# Swapping side chains on a minibinder for a phage associated protein

Our target was a phage associated protein, or possibly one domain of it: MKPFIEYFKEQAQQPQTHGGIQGKRVTITKQADGTQWCSGATVTQITPDNQADVYNLELTNGNTTKVKLTPDQVHAVSVGKDVVAVHDGYEFFFGKDASKGQVTESYAQELANMDKMIGKALGVGKSRKSGRTEFEYSGIPGIGKPVAIDFGGEDDPYVIVTVAGKQHDISKGKTLAADIAKYIGVKPV

We started from this 65-residue minibinder: MSEAERAYRAKLMSKYELKRRRLVKQVREGASAAEKAETMKLIRRLGRELGIPEEELGLPEILAQ

Backbone model:
């Protein structure tokens, strides 16, 4: 059993503050539509909020936001581990590899092109972006439920189609729109 | 843990399991080494986000079937 004085020394030597998050990179994505508020921004300052486990983040260029982080998450970010936190409808990705939490501009355009192609083929005038690489299609003729399609990262050869909670992968390829339509049971337009 | 965070993690877990099932199918069907390597890369990425250690991903077991 350690002496009481030794416990004090050990506690005094341990990082126990959110200050280790200063200097770390974060990518922040709105969960409802997948839009990025920031991409690989540096946390320039962090201060506790009045709410327990909530912190005010100041980012590069002075943008500010709030995030709830458990003590374990604070520690993990501080020691440089990749951490995903969710607060108030936003996903916060803390990580050194900015590519893990964002898409490139060129891939963002490719995603938009795929979304337009799929929406046209399914007879949907407008999709809703529901994640970083995910779109939700409502009002498809013949289907009474939304269909979510996650196109995945640029290096992923499959999309994931979700209907009524069931997931199925489909190869990205020239027949992607037709393959999706076949899986969900509709005729492409 | 918030409801939103639970929903996000459940979604990640479902994707992770789907990718693992894809790898099982690739092995069974004799997919190329390149195809299997890409699927393994995605499984590892999802595992890191989920906090699953490399040794718990079960990849050697899938590859050995």
């Amino acid at each position: 059993m350690k002496p009481f004085i030794e416990y004090f020394k050990e506690q005094a030597q341990q990082p126990q503050t959110h200050g280790g998050i200063q200097g770390k990179r974060v990518t922040i994505t709105k969960q409802a539509d997948g839009t990025q508020w920031c991409s690989g921004a540096t946390v320039t300052q962090i201060t506790p909020d009045n709410q327990a486990d909530v912190y005010n983040l100041e980012l590069t260029n002075g943008n500010t936001t709030k995030v709830k982080l458990t003590p374990d998450q604070v520690h993990a970010v501080s020691v440089g581990k990749d951490v995903v936190a969710v607060h108030d409808g936003y996903e916060f990705f803390f990580g050194k590899d900015a590519s893990k939490g964002q898409v490139t501009e060129s891939y963002a355009q490719e995603l938009a092109n795929m979304d337009k192609m799929i929406g046209k083929a399914l007879g949907v005038g407008k999709s809703r972006k529901s994640g970083r690489t995910e779109f939700e299609y409502s009002g498809i003729p013949g289907i009474g439920k939304p269909v979510a399609i996650d196109f995945g990262g640029e290096d992923d050869p499959y999309v994931i189609v979700t209907v009524a909670g069931k997931q199925h992968d489909i190869s990205k390829g020239k027949t992607l729109a037709a393959d999706i339509a076949k899986y969900i049971g509709v005729k492409p337009v | 843990m918030s409801e939103a965070e639970r929903a996000y993690r459940a979604k990640l877990m479902s994707k992770y399991e789907l990718k693992r099932r894809r790898l099982v199918k690739q092995v069974r069907e004799g997919a190329s080494a390149a195809e299997k390597a890409e699927t393994m890369k995605l499984i590892r990425r999802l595992g890191r986000e989920l906090g699953i250690p490399e040794e718990e991903l079960g990849l050697p077991e899938i590859l050995a079937q």

Every structure and binding outcome here was computed, and nothing was measured.

## 1. K11H/R22Y

We tried K11H/R22Y, and predicted binding dropped sharply. On the binder's first helix, Lys11 had formed a salt bridge with the target's Glu134, while Arg22 had rested against Tyr158 and paired with Asp169. The variant had no reliable placement. Losing two positive charges was a plausible cause, though we could not apportion the blame.

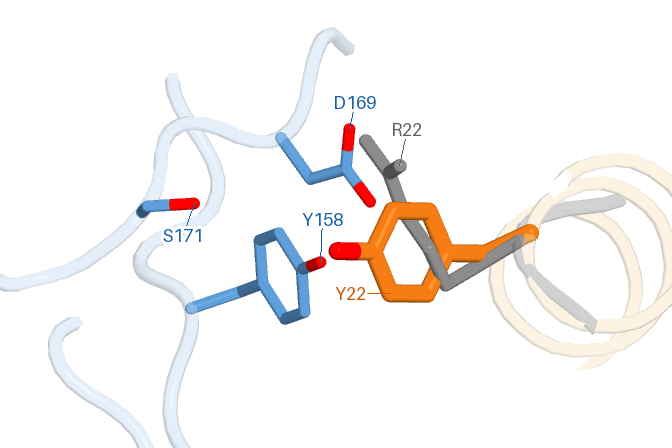
R22Y laid onto the earlier pose near Tyr158, Asp169 and Ser171, with the old side chain gray, the new one orange and target residues blue. Only one of the repeated predictions is pictured each time, with dashes for its possible hydrogen bonds; the description keeps to bonds found in a majority of the models.

## 2. R45H

R45H was predicted to make the binder far less potent than the current lead, still the starting design. Arg45, on the second helix, had made a salt bridge with Asp155 in a target loop. Histidine is shorter and mostly uncharged, so it probably could not keep that pairing, and the model found no convincing pose.

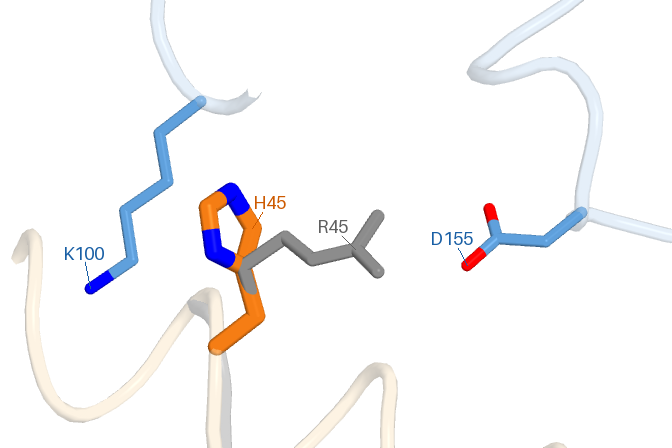
R45H laid onto the earlier pose, with the target's Lys100 and Asp155.

## 3. S2V/E5I

The S2V/E5I variant was expected to lose much of its affinity. Ser2, in a binder loop, had no steady target contact, and Glu5, on the first helix, had leaned on the target's Val86. Isoleucine might seem a natural neighbor for valine, yet the pose became uncertain. The contacts did not explain why.

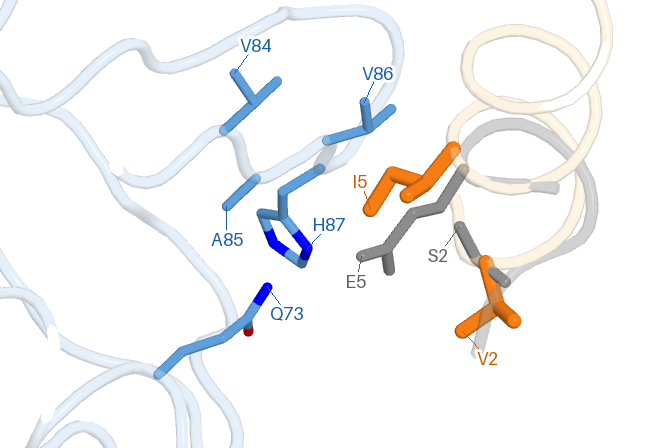
S2V/E5I laid onto the earlier pose, near target residues including Val84, Val86 and His87.

## 4. R22H

For R22H, the predicted binding outlook was strongly negative. This time position 22 changed alone, and that was enough to leave the binder without a dependable pose. Arginine can lie along the target's Tyr158 while its charged tip reaches Asp169, and histidine presumably could not do both.

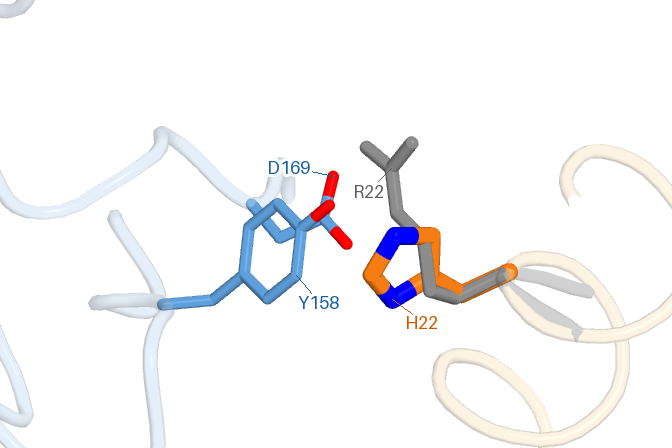
R22H laid onto the earlier pose beside the target's Tyr158 and Asp169.

## 5. L18Q

Per the model, L18Q probably impaired recognition of the target severely. Leu18, on the first helix, had nestled against Ile160 on a target strand, and with glutamine no clear pose emerged. The two side chains are of similar size, which suggested that this spot needed leucine's nonpolar surface.

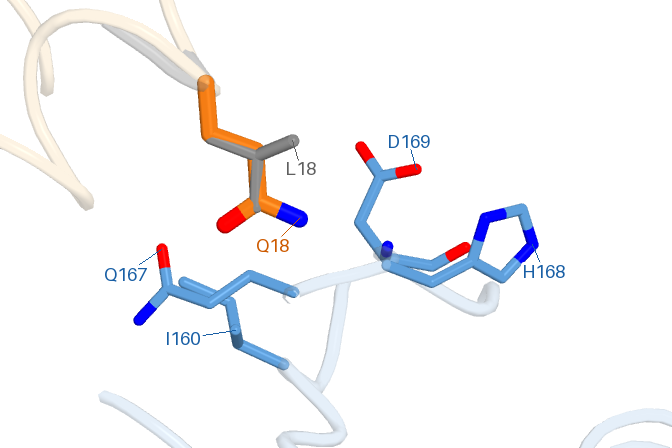
L18Q laid onto the earlier pose among the target's Ile160, Gln167, His168 and Asp169.

## 6. R22M

We tried R22M, and modelled binding fell steeply. Methionine is long and flexible enough that it might cover the target's Tyr158, but it has no charge to offer Asp169. The binder could not be placed reliably, so a nonpolar chain alone seemed insufficient.

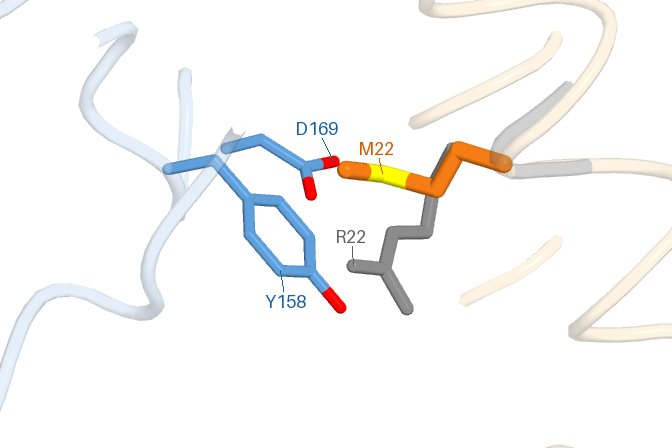
R22M laid onto the earlier pose next to the target's Tyr158 and Asp169.

## 7. Y8F/R45K

Y8F/R45K looked, in the prediction, far less potent than the current lead. Tyr8, on the first helix, had touched the target's Val86 and hydrogen-bonded to Glu91, while Arg45 had paired with Asp155. Phenylalanine removed the hydroxyl, and lysine kept the charge with less reach. Either conservative swap, or both, could have left the pose unresolved.

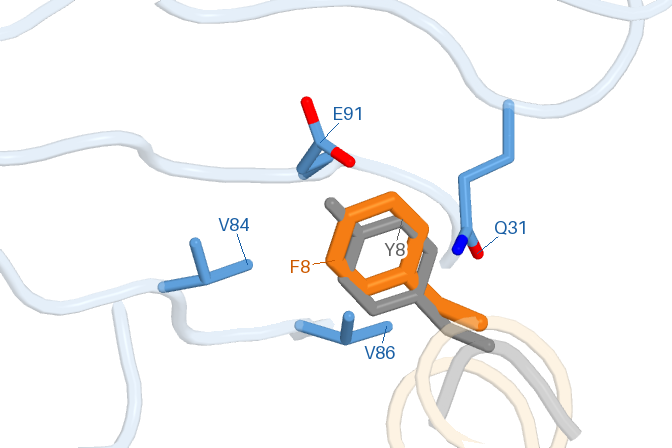
Y8F laid onto the earlier pose, with the target's Gln31, Val84, Val86 and Glu91.

## 8. R22K/Q26K

The R22K/Q26K variant was predicted to suffer a large loss of affinity. Arg22 had engaged the target's Tyr158 and Asp169, and Gln26, one turn along, had only grazed Tyr158. No trustworthy pose remained. Arginine's flat, many-donor tip may have mattered beyond its charge, although the second swap clouded that reading.

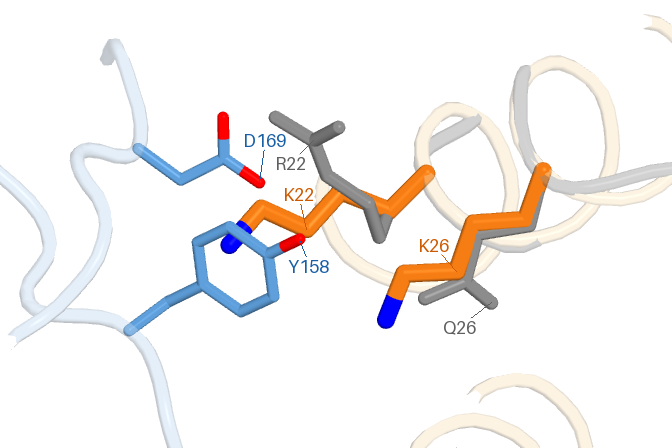
R22K/Q26K laid onto the earlier pose by the target's Tyr158 and Asp169.

## 9. E5V

With E5V, the computed binding outlook was negative, though less severely so. Val5 sat against the target's Val86 just as Glu5 had, and the binder's Leu18 even gained a contact with Asp169. Those contacts did not account for the decline. Valine, like isoleucine earlier, suits a helix less well than glutamate, which may have contributed.

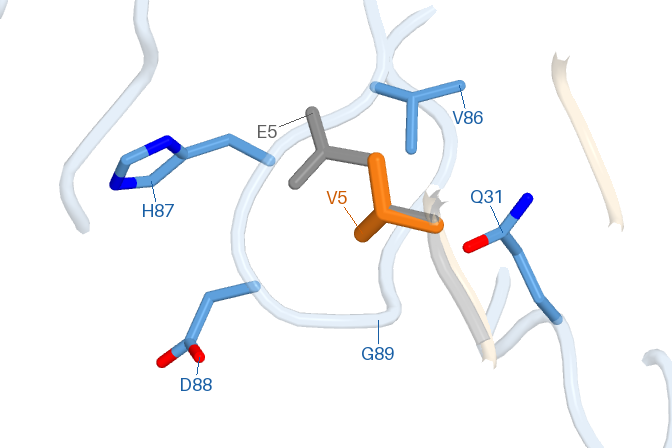
E5V with the old binder laid onto the new pose, near target residues including Gln31, Val86 and His87.

## 10. Y8M

According to the model, Y8M probably did great harm to recognition. Methionine gave up both the ring that had met the target's Val86 and the hydroxyl that had bonded to Glu91, and the binder found no settled position. The starting design apparently relied on that tyrosine.

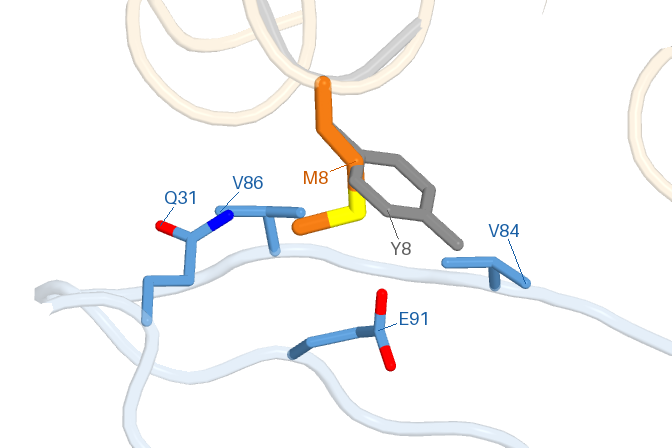
Y8M laid onto the earlier pose, with the target's Gln31, Val84, Val86 and Glu91.

## 11. K11V

We tried K11V, and binding dropped heavily, per the model. Short, uncharged valine could not replace the salt bridge from Lys11 to the target's Glu134, and the placement became unreliable. With Lys11 now changed alone, we had better grounds to infer that this position needed a long, positive side chain.

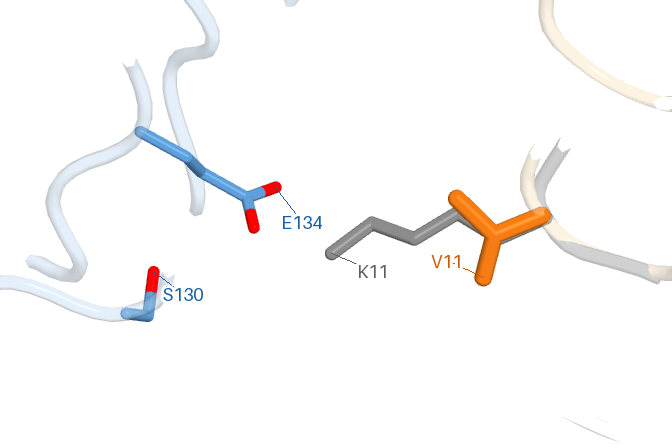
K11V laid onto the earlier pose near the target's Ser130 and Glu134.

## 12. Q26H

Q26H was predicted to make the binder more potent, and it became the current lead. His26 only brushed the target's Tyr158, as glutamine had. The pose shifted, and the binder's Glu5 and Tyr8 both lost their contact with Val86. No new contact explained the improvement.

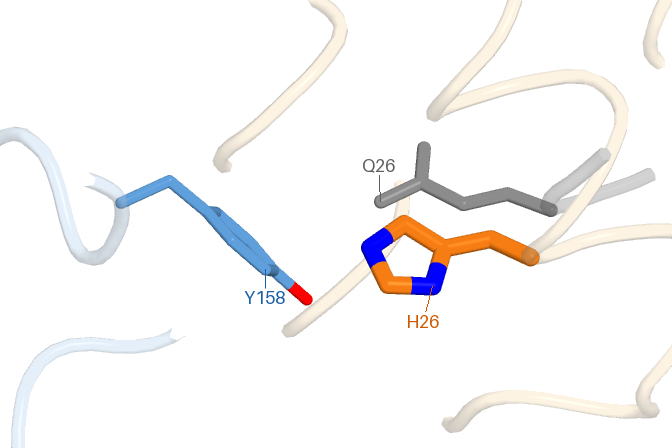
Q26H beside the target's Tyr158.

## 13. E38Q

The E38Q variant was expected to gain affinity, so we carried it forward along with His26. Glu38, on the second helix, had sat close to the target's like-charged Asp155 in the starting design, and in the current lead it merely skimmed Pro157. After another shift in pose, Gln38 hydrogen-bonded to both the backbone and the side chain of Asp155. Trading a negative charge for a hydrogen-bond donor probably suited this acidic loop.

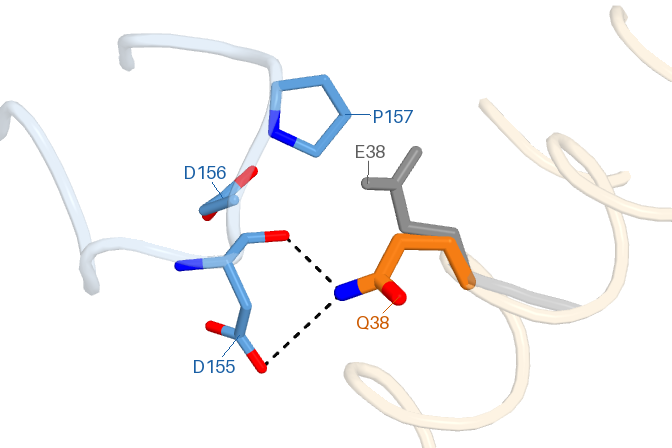
E38Q with the old binder laid onto the new pose, by the target's Asp155, Asp156 and Pro157.

## 14. E49R

For E49R, the predicted binding outlook was about neutral, and we kept the current lead. Glu49, on the second helix, had been near the target's negative Asp82. In a shifted pose, Arg49 formed a salt bridge with Glu91 and lay against Phe93, while the binder's Glu5 regained Val86. These contacts looked favorable, and they did not explain the lack of progress.

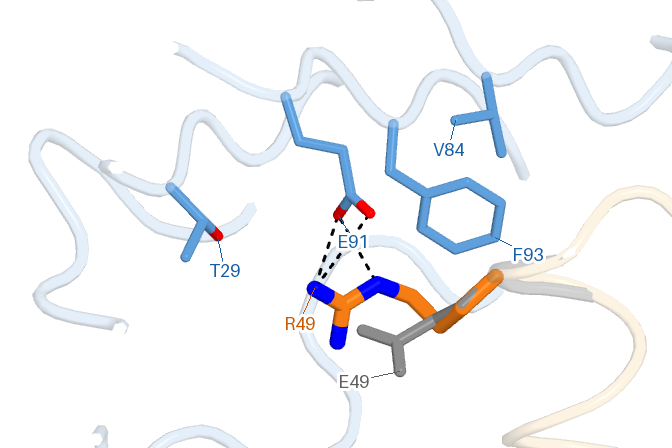
E49R with the old binder laid onto the new pose, among the target's Thr29, Val84, Glu91 and Phe93.

## 15. K19R/E49I

Per the model, K19R/E49I probably weakened recognition. On the first helix, Arg19 kept lysine's salt bridge to the target's Asp156 and added contact with Ile160. Ile49 removed the charge near Asp82 and met Val84. The pose moved, bringing the binder's Tyr8 against Glu91 and its Lys41 close to the target's Lys100. That repulsion may have offset the gains, but neither swap could be singled out.

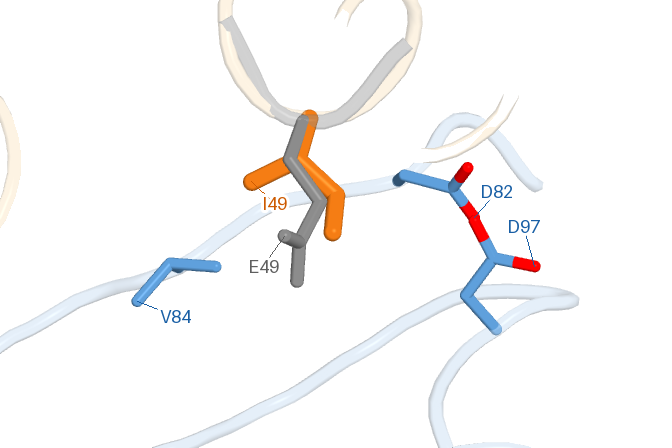
E49I with the old binder laid onto the new pose, near the target's Asp82, Val84 and Asp97.

## 16. K19Q

We tried K19Q, and predicted binding fell a long way. Glutamine can hydrogen-bond, but it cannot reproduce Lys19's salt bridge with the target's Asp156, and the model no longer settled on a pose. A neutral amide had helped at position 38, where it replaced a negative charge. Here it removed an apparently valuable positive one.

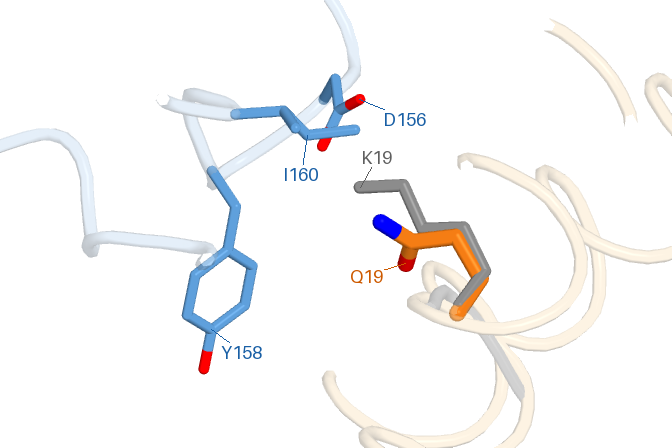
K19Q laid onto the earlier pose, with the target's Asp156, Tyr158 and Ile160.

## 17. S14P/E17Q

S14P/E17Q was predicted to render the binder more potent, and it took over as the current lead. Both swaps lay in the first helix. Ser14 had scarcely reached the target's Gln167, whereas Pro14 pressed against it. Position 17 had no steady contact before or after.

As the pose shifted, the binder's Lys15 added a salt bridge with Glu134 and closer contact with Asp150, and Leu18 reached Gln167. Proline usually disturbs a helix, but here it may have helped seat its neighbors. Still, the credit belonged to the pair, since neither was tried alone.

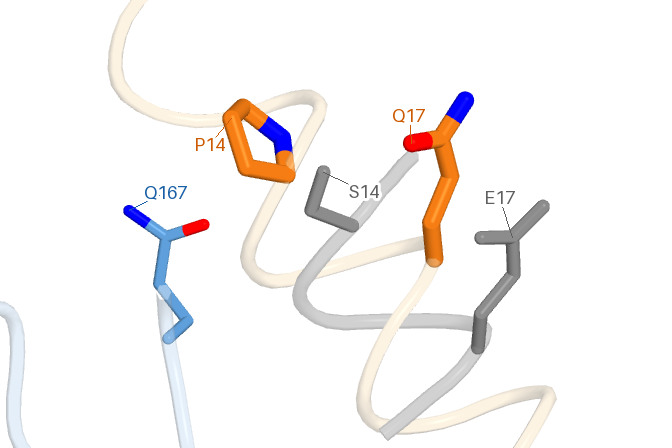
S14P/E17Q with the target's Gln167.

## 18. K15V/R45Y

The K15V/R45Y variant was expected to lose a great deal of affinity. Lys15 had bridged the target's Glu134 and Asp150 while lying against Asp150 and Ile160, and Arg45 had paired with Asp155. With both charges gone, no credible pose survived. Losing salt bridges on both helices was the likely cause, though each swap's share remained unknown.

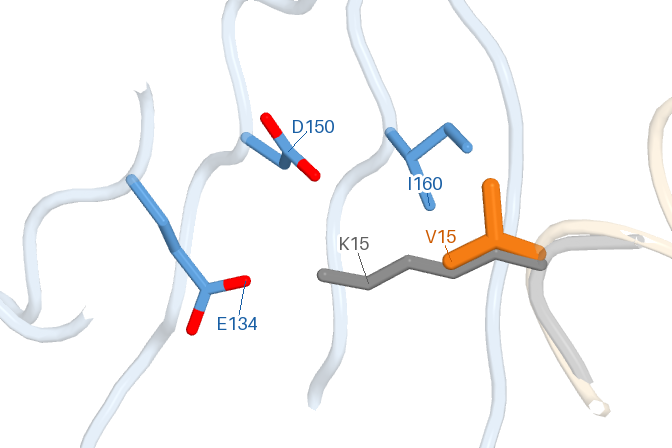
K15V laid onto the earlier pose near the target's Glu134, Asp150 and Ile160.

## What this target wanted

The best design came from round 17 and carried S14P/E17Q/Q26H/E38Q: MSEAERAYRAKLMPKYQLKRRRLVKHVREGASAAEKAQTMKLIRRLGRELGIPEEELGLPEILAQ

Its predicted binding was far better than that of the starting design, and its interface was modelled with confidence.

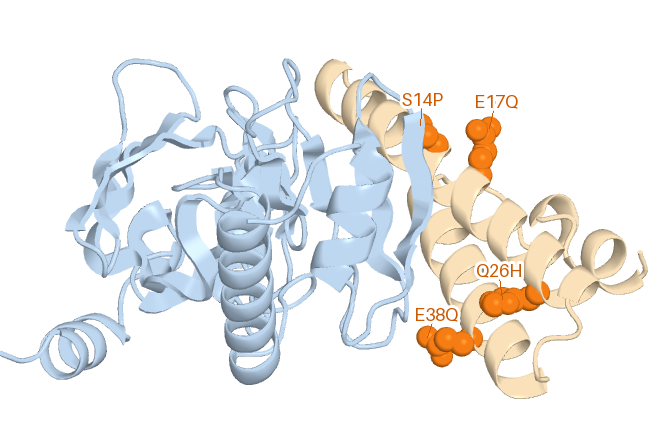
The whole final complex, with the target pale blue, the binder pale orange and side chains that differ from the start as orange spheres.

The predictions favored long, positive side chains facing the target's acidic strands and loop. On the binder's first helix, Lys11 paired with Glu134 and bonded to the backbone of Ser130, Lys15 bridged Glu134 and Asp150, and Lys19 met Asp156. Position 22 did best as arginine, spanning Tyr158 and Asp169. Among these charges, position 18 favored nonpolar leucine, set against Ile160, Gln167, His168 and Asp169, with Pro14 alongside on Gln167.

On the second helix, the predictions favored surrounding the target's Asp155 with Lys41, Arg45 and a neutral donor, Gln38, while Leu42 rested on Asp156. Positions 41 and 42 were never varied, so their support came from contacts alone.

The predictions argued against removing the positive charges at 11, 19, 22 and 45, making position 18 polar, or keeping an acid at 38. Replacing Glu5 or Tyr8 also fared poorly in the starting design, although neither held a steady contact in the end. Extra contacts from position 49 brought no predicted gain.